Designing a minibinder for 3-hydroxydecanoyl-[ACP] dehydratase

An exposed strand poses a double chemical problem: its polar backbone needs hydrogen-bond partners, while the nonpolar side chains around it need shelter from water. This site on 3-hydroxydecanoyl-[ACP] dehydratase from Gammaproteobacteria presents both, with histidines and charged residues nearby. All structures and binding effects described here come from calculation rather than experiment.

Target sequence: MRTREAIAALIPHQGLMCLWEEVVDWDDERIVLRSHGHRDPAHPLRHAQRLHAVHLCEYGAQIMAVHGGLLAARDGAAIRPGVLVALRGVQLQLVRIDDLPGALEGTARKLIDTGESWQYEFEIRHAGDLIAQGRAAVMARPDQSVSGSDGSSSQSSSSA

Starting binder sequence: QVLIEKTLYVITPDGVRMAYVVRRLPRRRFTVDGPYVPPSEEVEKEMHRFGGNLPLSDLDRDQ

Backbone model:
């Protein structure tokens, strides 16, 4: 439903570091994303022509960031930079993902939302098989404006 | 049973310093916990840029 460019507008990641390519579905509590970029030889996280499965943690973190960006955009709010403060219970079921045929599908469900911190459960699947799962927590950075493009009030974006 | 444990020290694209603990389990599974702030200057030599240059080869050994 959305392109990589539309997703990149919601998060601080740029170009190929915007790992997700499509928003499949979402609501206040959950999101589903899709990507084929793991197969791209230009993928920025490849090393020695391989994409290690540990990078599914970054995929997971970006699911949360996209969901937060969609919620902020819907409400007319500025996207606040978030700091990833925990990865807990993350389990990866394979070593490399660069050779998986077809799409990765990522889901995240919001478990806790205090307005200043969020906890999500995320999963990543390939061909219906679970390849990564875990929980992640994000805290909002305090709203401290430092001049950016025009030197007045603007927020810095920061994410993991 | 943890076969290999490795701490990865990374700098995110946003310049934030992070540490993750990665553990290899039997049957090619891994766990990941973190991030946390690494100790000060002695880990600066071990920091890696985010973007694919992480020292992951030790995690993949058969032994």
């Amino acid at each position: 439903m959305r392109t990589r460019e539309a997703i990149a507008a919601l998060i601080p990641h740029q170009g190929l570091m915007c790992l997700w390519e499509e928003v499949v579905d979402w609501d206040d509590e959950r999101i589903v994303l899709r990507s084929h970029g793991h197969r791209d030889p230009a993928h920025p996280l490849r090393h020695a022509q391989r994409l290690h499965a540990v990078h599914l943690c970054e995929y997971g973190a970006q699911i949360m960031a996209v969901h937060g960006g969609l919620l902020a955009a819907r409400d007319g709010a500025a996207i606040r930079p978030g700091v990833l403060v925990a990865l807990r219970g993350v389990q990866l079921q394979l070593v490399r993902i660069d050779d998986l045929p077809g799409a990765l599908e990522g889901t995240a469900r919001k478990l806790i939302d205090t307005g200043e911190s969020w906890q999500y459960e995320f999963e990543i699947r390939h061909a219906g098989d679970l390849i990564a799962q875990g929980r992640a927590a994000v805290m909002a950075r305090p709203d401290q404006s430092v001049s950016g493009s025009d030197g007045s009030s603007s927020q810095s974006s920061s994410s993991a | 049973q943890v076969l290999i444990e490795k701490t990865l020290y990374v700098i995110t694209p946003d310049g934030v310093r992070m540490a993750y603990v990665v553990r290899r389990l039997p049957r090619r599974r891994f766990t990941v916990d973190g991030p946390y702030v690494p100790p000060s200057e002695e880990v600066e030599k071990e920091m890696h840029r985010f973007g694919g240059n992480l020292p992951l080869s030790d995690l993949d050994r058969d032994q």

Each step makes one or more substitutions in the binder and is compared with the best design so far.

What happens on changing valine 32 to leucine and leucine 56 to lysine? The pair is predicted to impair binding. Binder Val32 rests against target Cys57 and Val90, and binder Leu56 against target His52 and Val54. Extra bulk or a new charge may fit poorly there, but the variant cannot be placed reliably, so its contacts are unknown.

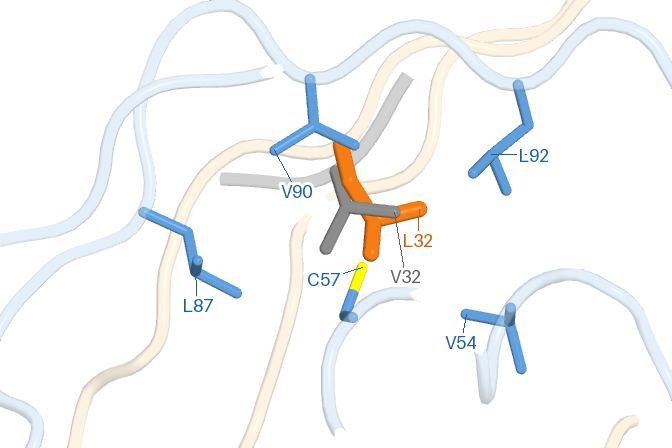
Valine 32 to leucine near target Cys57 and Val90, with the old side chain gray, the new one orange and target residues blue. Each close-up shows one of several predicted models, with close polar atoms joined by dashes; the description keeps to bonds found in a majority of the models.

How does the binder respond to valine 22 to lysine with arginine 28 to leucine? Predicted affinity is lower. The original residues touch target Val54 and Val95, respectively. A lysine beside nonpolar Val54 could be costly, though without a dependable model of the complex, neither substitution can be singled out.

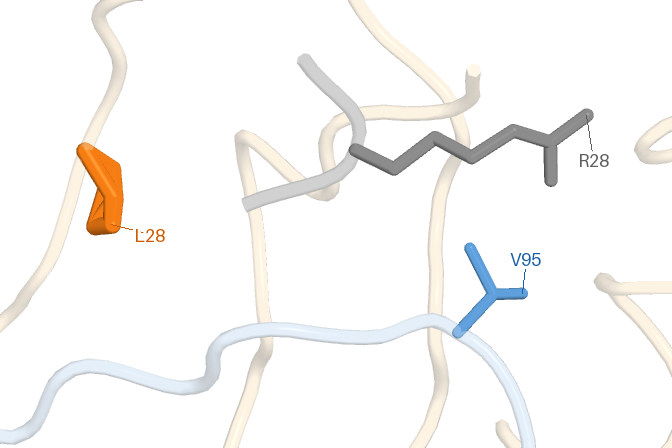
Arginine 28 to leucine beside target Val95, overlaid on the earlier pose.

What does arginine 29 to histidine do alone? It is expected to hurt. Binder Arg29 lies against target Gln93, and a short ring may be unable to follow that side chain as flexible arginine does. The histidine's own position remains uncertain.

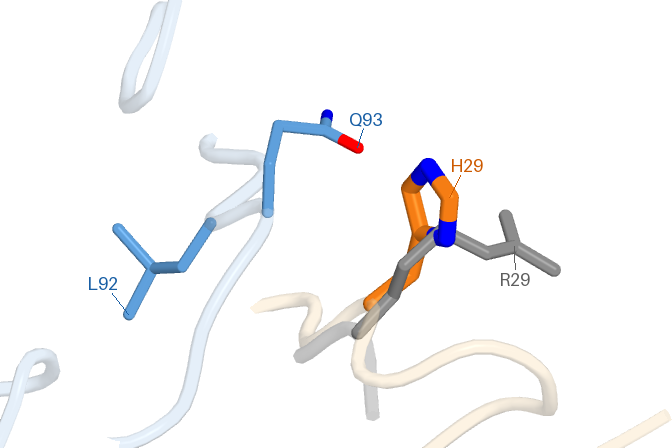
Arginine 29 to histidine near target Leu92 and Gln93, overlaid on the earlier pose.

What about threonine 31 to isoleucine with valine 32 to tryptophan? The calculation disfavors them and settles on no clear binding arrangement. Binder Thr31 only grazes the target, whereas Val32 combines side-chain packing with a backbone hydrogen bond to target Val90. Crowding by tryptophan is plausible, and would agree with the earlier leucine variant.

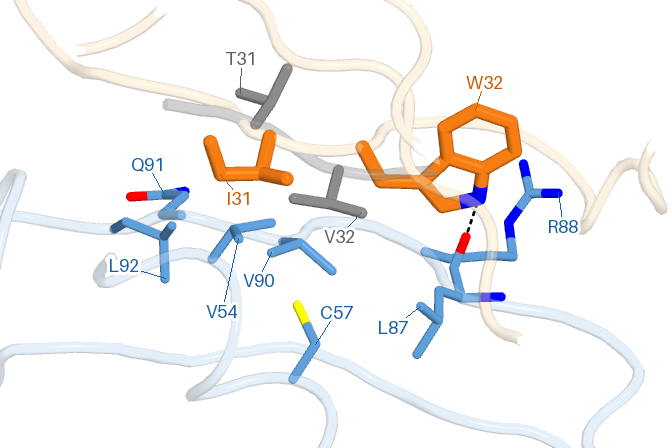
Valine 32 to tryptophan and threonine 31 to isoleucine near target Cys57, Val90 and Gln91.

And if valine 32 to tryptophan comes with arginine 29 to valine and aspartate 60 to tyrosine? This set is predicted to impair binding. Besides altering two strand residues that touch the target, it removes the carboxylate with which binder Asp60 hydrogen-bonds to target His52. The new contacts are unresolved, and any of the three could contribute.

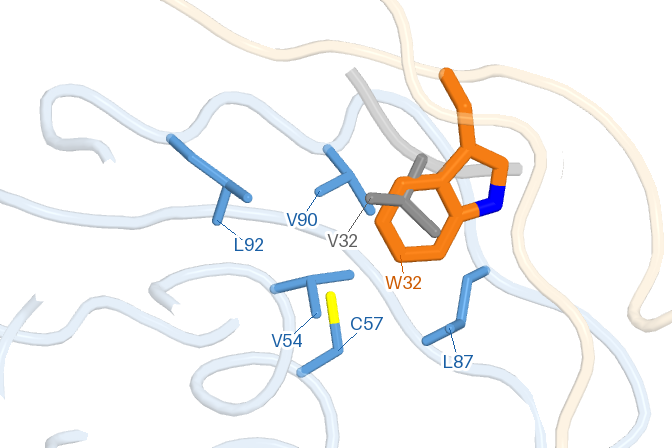
Valine 32 to tryptophan among target Val54, Cys57, Leu87, Val90 and Leu92.

What follows from arginine 28 to tyrosine and leucine 59 to glycine? Predicted affinity is lower. Binder Arg28 leans on target Val95, while binder Leu59 just brushes target His52. Tyrosine may fit less well, or glycine may loosen its loop, but there is no trustworthy structure to decide between them.

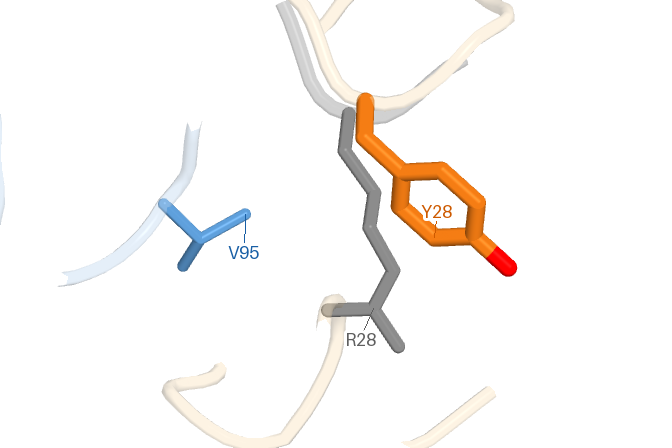
Arginine 28 to tyrosine beside target Val95.

How do aspartate 33 to lysine, phenylalanine 50 to histidine and leucine 56 to alanine fare? Together they are expected to hurt. Binder Asp33 makes little contact, but Phe50 covers target Met17 and Glu58, and binder Leu56 covers target His52 and Val54. Reduced nonpolar coverage is a reasonable guess, although the variant's placement is uncertain.

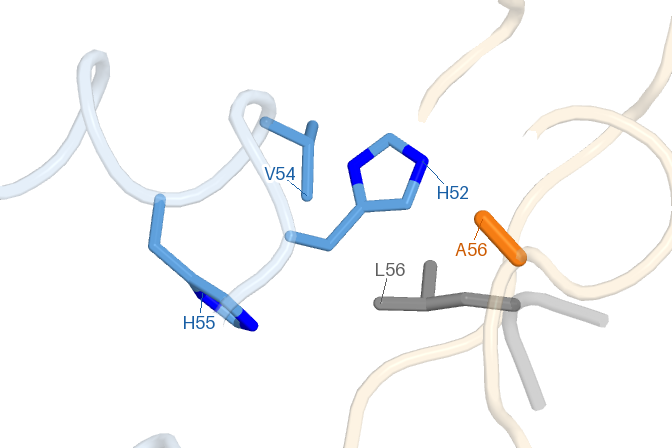
Leucine 56 to alanine near target His52, Val54 and His55.

What is the effect of proline 35 to arginine with lysine 45 to proline? The pair is disfavored by the calculation, which yields no reliable complex. Binder Pro35 sits against target Leu84, Val85 and Ala86. Binder Lys45 has no steady target contact, but it lies in a helix, which proline could disrupt.

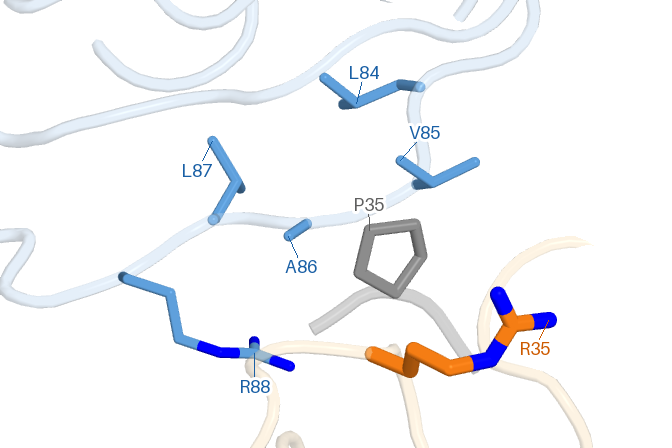
Proline 35 to arginine near target Leu84, Val85 and Ala86, overlaid on the earlier pose.

What comes of changing leucine 54 to alanine? It is predicted to impair binding. This binder loop residue lies against target His55, and a methyl group probably cannot cover the ring as leucine does. That inference rests on the old contact, since the new arrangement is unclear.

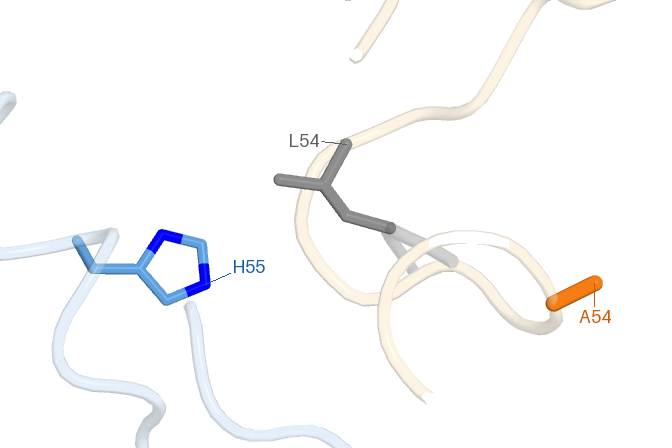
Leucine 54 to alanine beside target His55, overlaid on the earlier pose.

What about phenylalanine 30 to alanine, leucine 54 to phenylalanine and leucine 56 to arginine? Predicted affinity is lower, so the starting binder remains the best design so far. Binder Phe30 nestles among target His52, Leu92 and Val95. Alanine could leave a gap there while the other substitutions disturb packing around target Val54 and His55, but no firm model shows this.

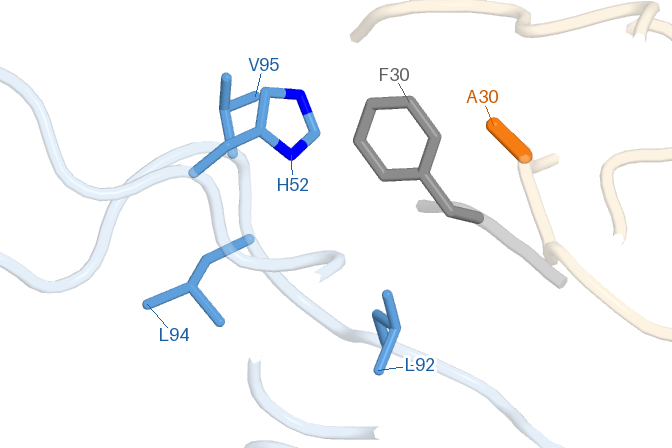
Phenylalanine 30 to alanine near target His52, Leu92 and Val95, overlaid on the earlier pose.

What does proline 35 to arginine do by itself? Predicted affinity is far higher, and the substitution is carried forward. The arginine only skims target Val85 and Ala86, where proline packed. The gains lie elsewhere: binder Pro13, Asp14 and Met18 now meet target Glu58, His13 and Leu84, respectively. Proline restricts the backbone and lacks an amide hydrogen, so removing it may let the binder's sheet settle against the target. The result also points to the helix proline at position 45 as the liability in the earlier pair.

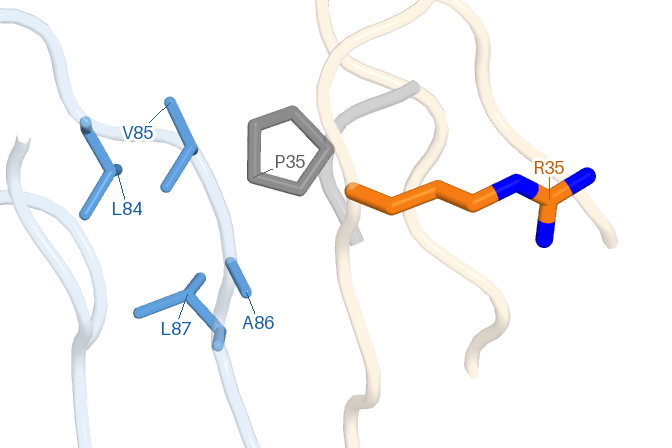
Proline 35 to arginine near target Leu84, Val85, Ala86 and Leu87.

How does this design respond to arginine 28 to leucine? The substitution is expected to hurt greatly and is dropped. Binder Arg28 lies against target Val95, which might seem a natural partner for leucine, yet the variant has no well-defined bound position. That contact alone does not explain so large a loss.

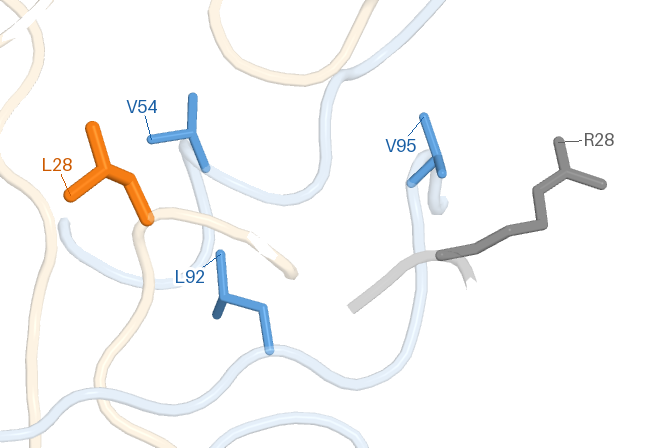
Arginine 28 to leucine near target Val54, Leu92 and Val95, overlaid on the earlier pose.

What happens with threonine 12 to arginine and glycine 34 to alanine? They are predicted to improve binding, and both are kept. Where binder Thr12 had no lasting contact, arginine forms a salt bridge with target Glu58 and lies along target Leu84. Binder Ala34 retains the backbone hydrogen bond to target Leu87 and adds nonpolar packing against it. Binder Met18 also reaches target Val85, while binder Pro13 and Asp14 lose contacts. Either substitution, or both, could supply the benefit.

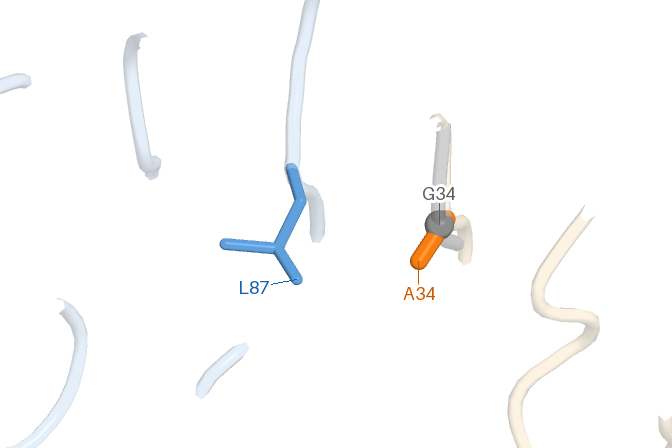
Glycine 34 to alanine beside target Leu87.

Where do arginine 12 to phenylalanine, phenylalanine 30 to glutamine and glycine 51 to valine lead? The set is strongly disfavored by the calculation. Binder Phe12 touches target Glu58 but cannot pair with its charge. Binder Gln30 holds on to target Leu92 and hydrogen-bonds to the backbone of target Leu94, yet gives up packing against target His52 and Val95. Binder position 51 stays peripheral. The lost salt bridge and nonpolar contact probably outweigh gains elsewhere, such as binder Tyr20 meeting target Val54 and Cys57.

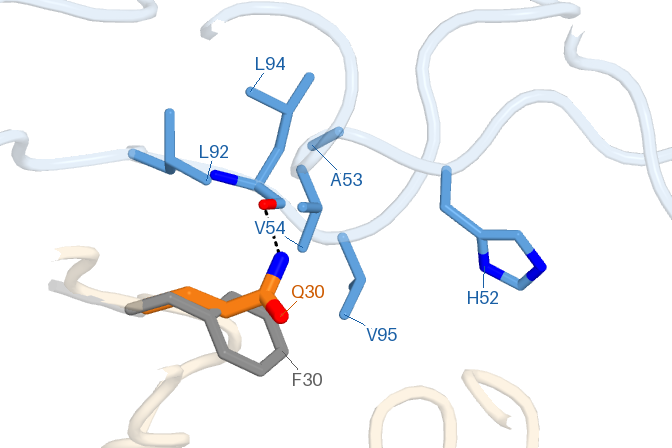
Phenylalanine 30 to glutamine near target His52, Leu92, Leu94 and Val95.

What about aspartate 33 to leucine with arginine 35 to leucine? Predicted affinity is essentially unchanged, and neither is adopted. Binder position 33 trades a hydrogen bond to the backbone of target Gly89 for packing against target Arg88, while binder position 35 still makes only glancing contact. This fits the idea that losing proline mattered more than gaining arginine, although the two substitutions could offset each other.

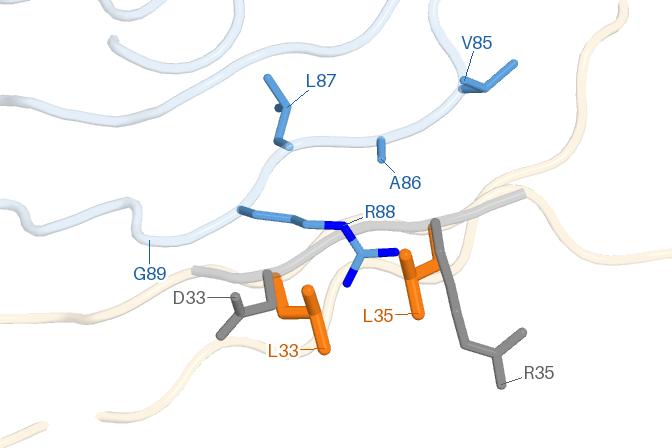
Aspartate 33 to leucine and arginine 35 to leucine along target Val85 through Gly89.

How do valine 22 to isoleucine, phenylalanine 30 to leucine and threonine 31 to serine fare? They are expected to help, and all are retained. The longer binder Ile22 presses against target Val54, which valine scarcely reached in the best design so far. Binder Leu30 gives up target His52 but, unlike glutamine, packs against both Leu92 and Val95 of the target. Binder Ser31 remains marginal, and binder Asp60 shifts from hydrogen bonding to packing with target His52. A closer nonpolar fit may explain the gain, though no substitution is tested alone.

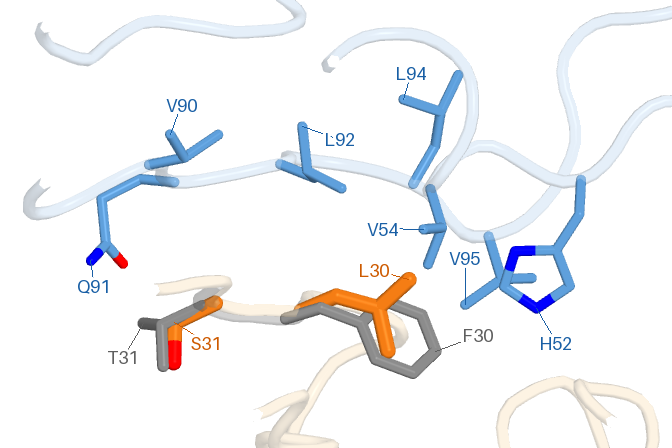
Phenylalanine 30 to leucine and threonine 31 to serine near target Val90, Gln91, Leu92 and Val95.

Which design is best overall? It carries Arg12, Ile22, Leu30, Ser31, Ala34 and Arg35, and its predicted affinity is far higher than that of the starting binder, with a confidently modelled interface.

Final binder sequence: QVLIEKTLYVIRPDGVRMAYVIRRLPRRRLSVDARYVPPSEEVEKEMHRFGGNLPLSDLDRDQ

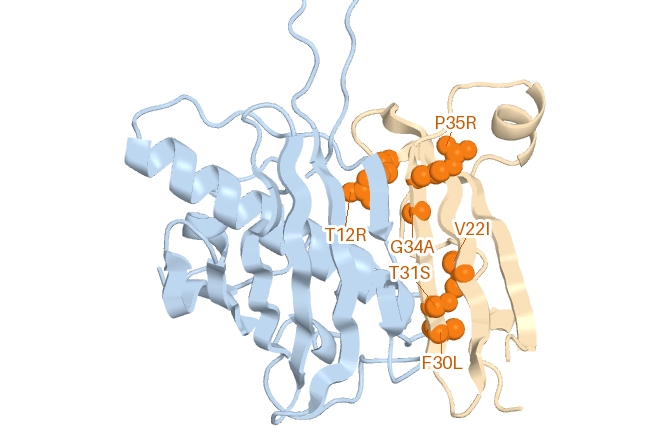
The whole final complex, with the target pale blue, the binder pale orange and side chains that differ from the start as orange spheres.

What does this target want from a binder? The predictions favor backbone pairing, with binder positions 28, 30, 32, 34 and 36 hydrogen-bonded to target Leu94, Leu92, Val90, Leu87 and Val85, respectively. They favor small to medium nonpolar side chains along that strand, namely binder Leu30, Val32 and Ala34, supported by Met18, Ile22, Phe50 and Leu56. Around this core, the preferred binder has Arg12 paired with target Glu58, Asp14 paired with target Arg141, and its original Arg28, Arg29 and Leu54.

Single substitutions argue against proline at binder position 35, leucine at 28, histidine at 29 and alanine at 54. Less certainly, because the evidence comes from combinations, the predictions also disfavor proline at 45, extra bulk at 32, a tiny or polar residue at 30, a small or charged one at 56, and loss of the positive charge at 12.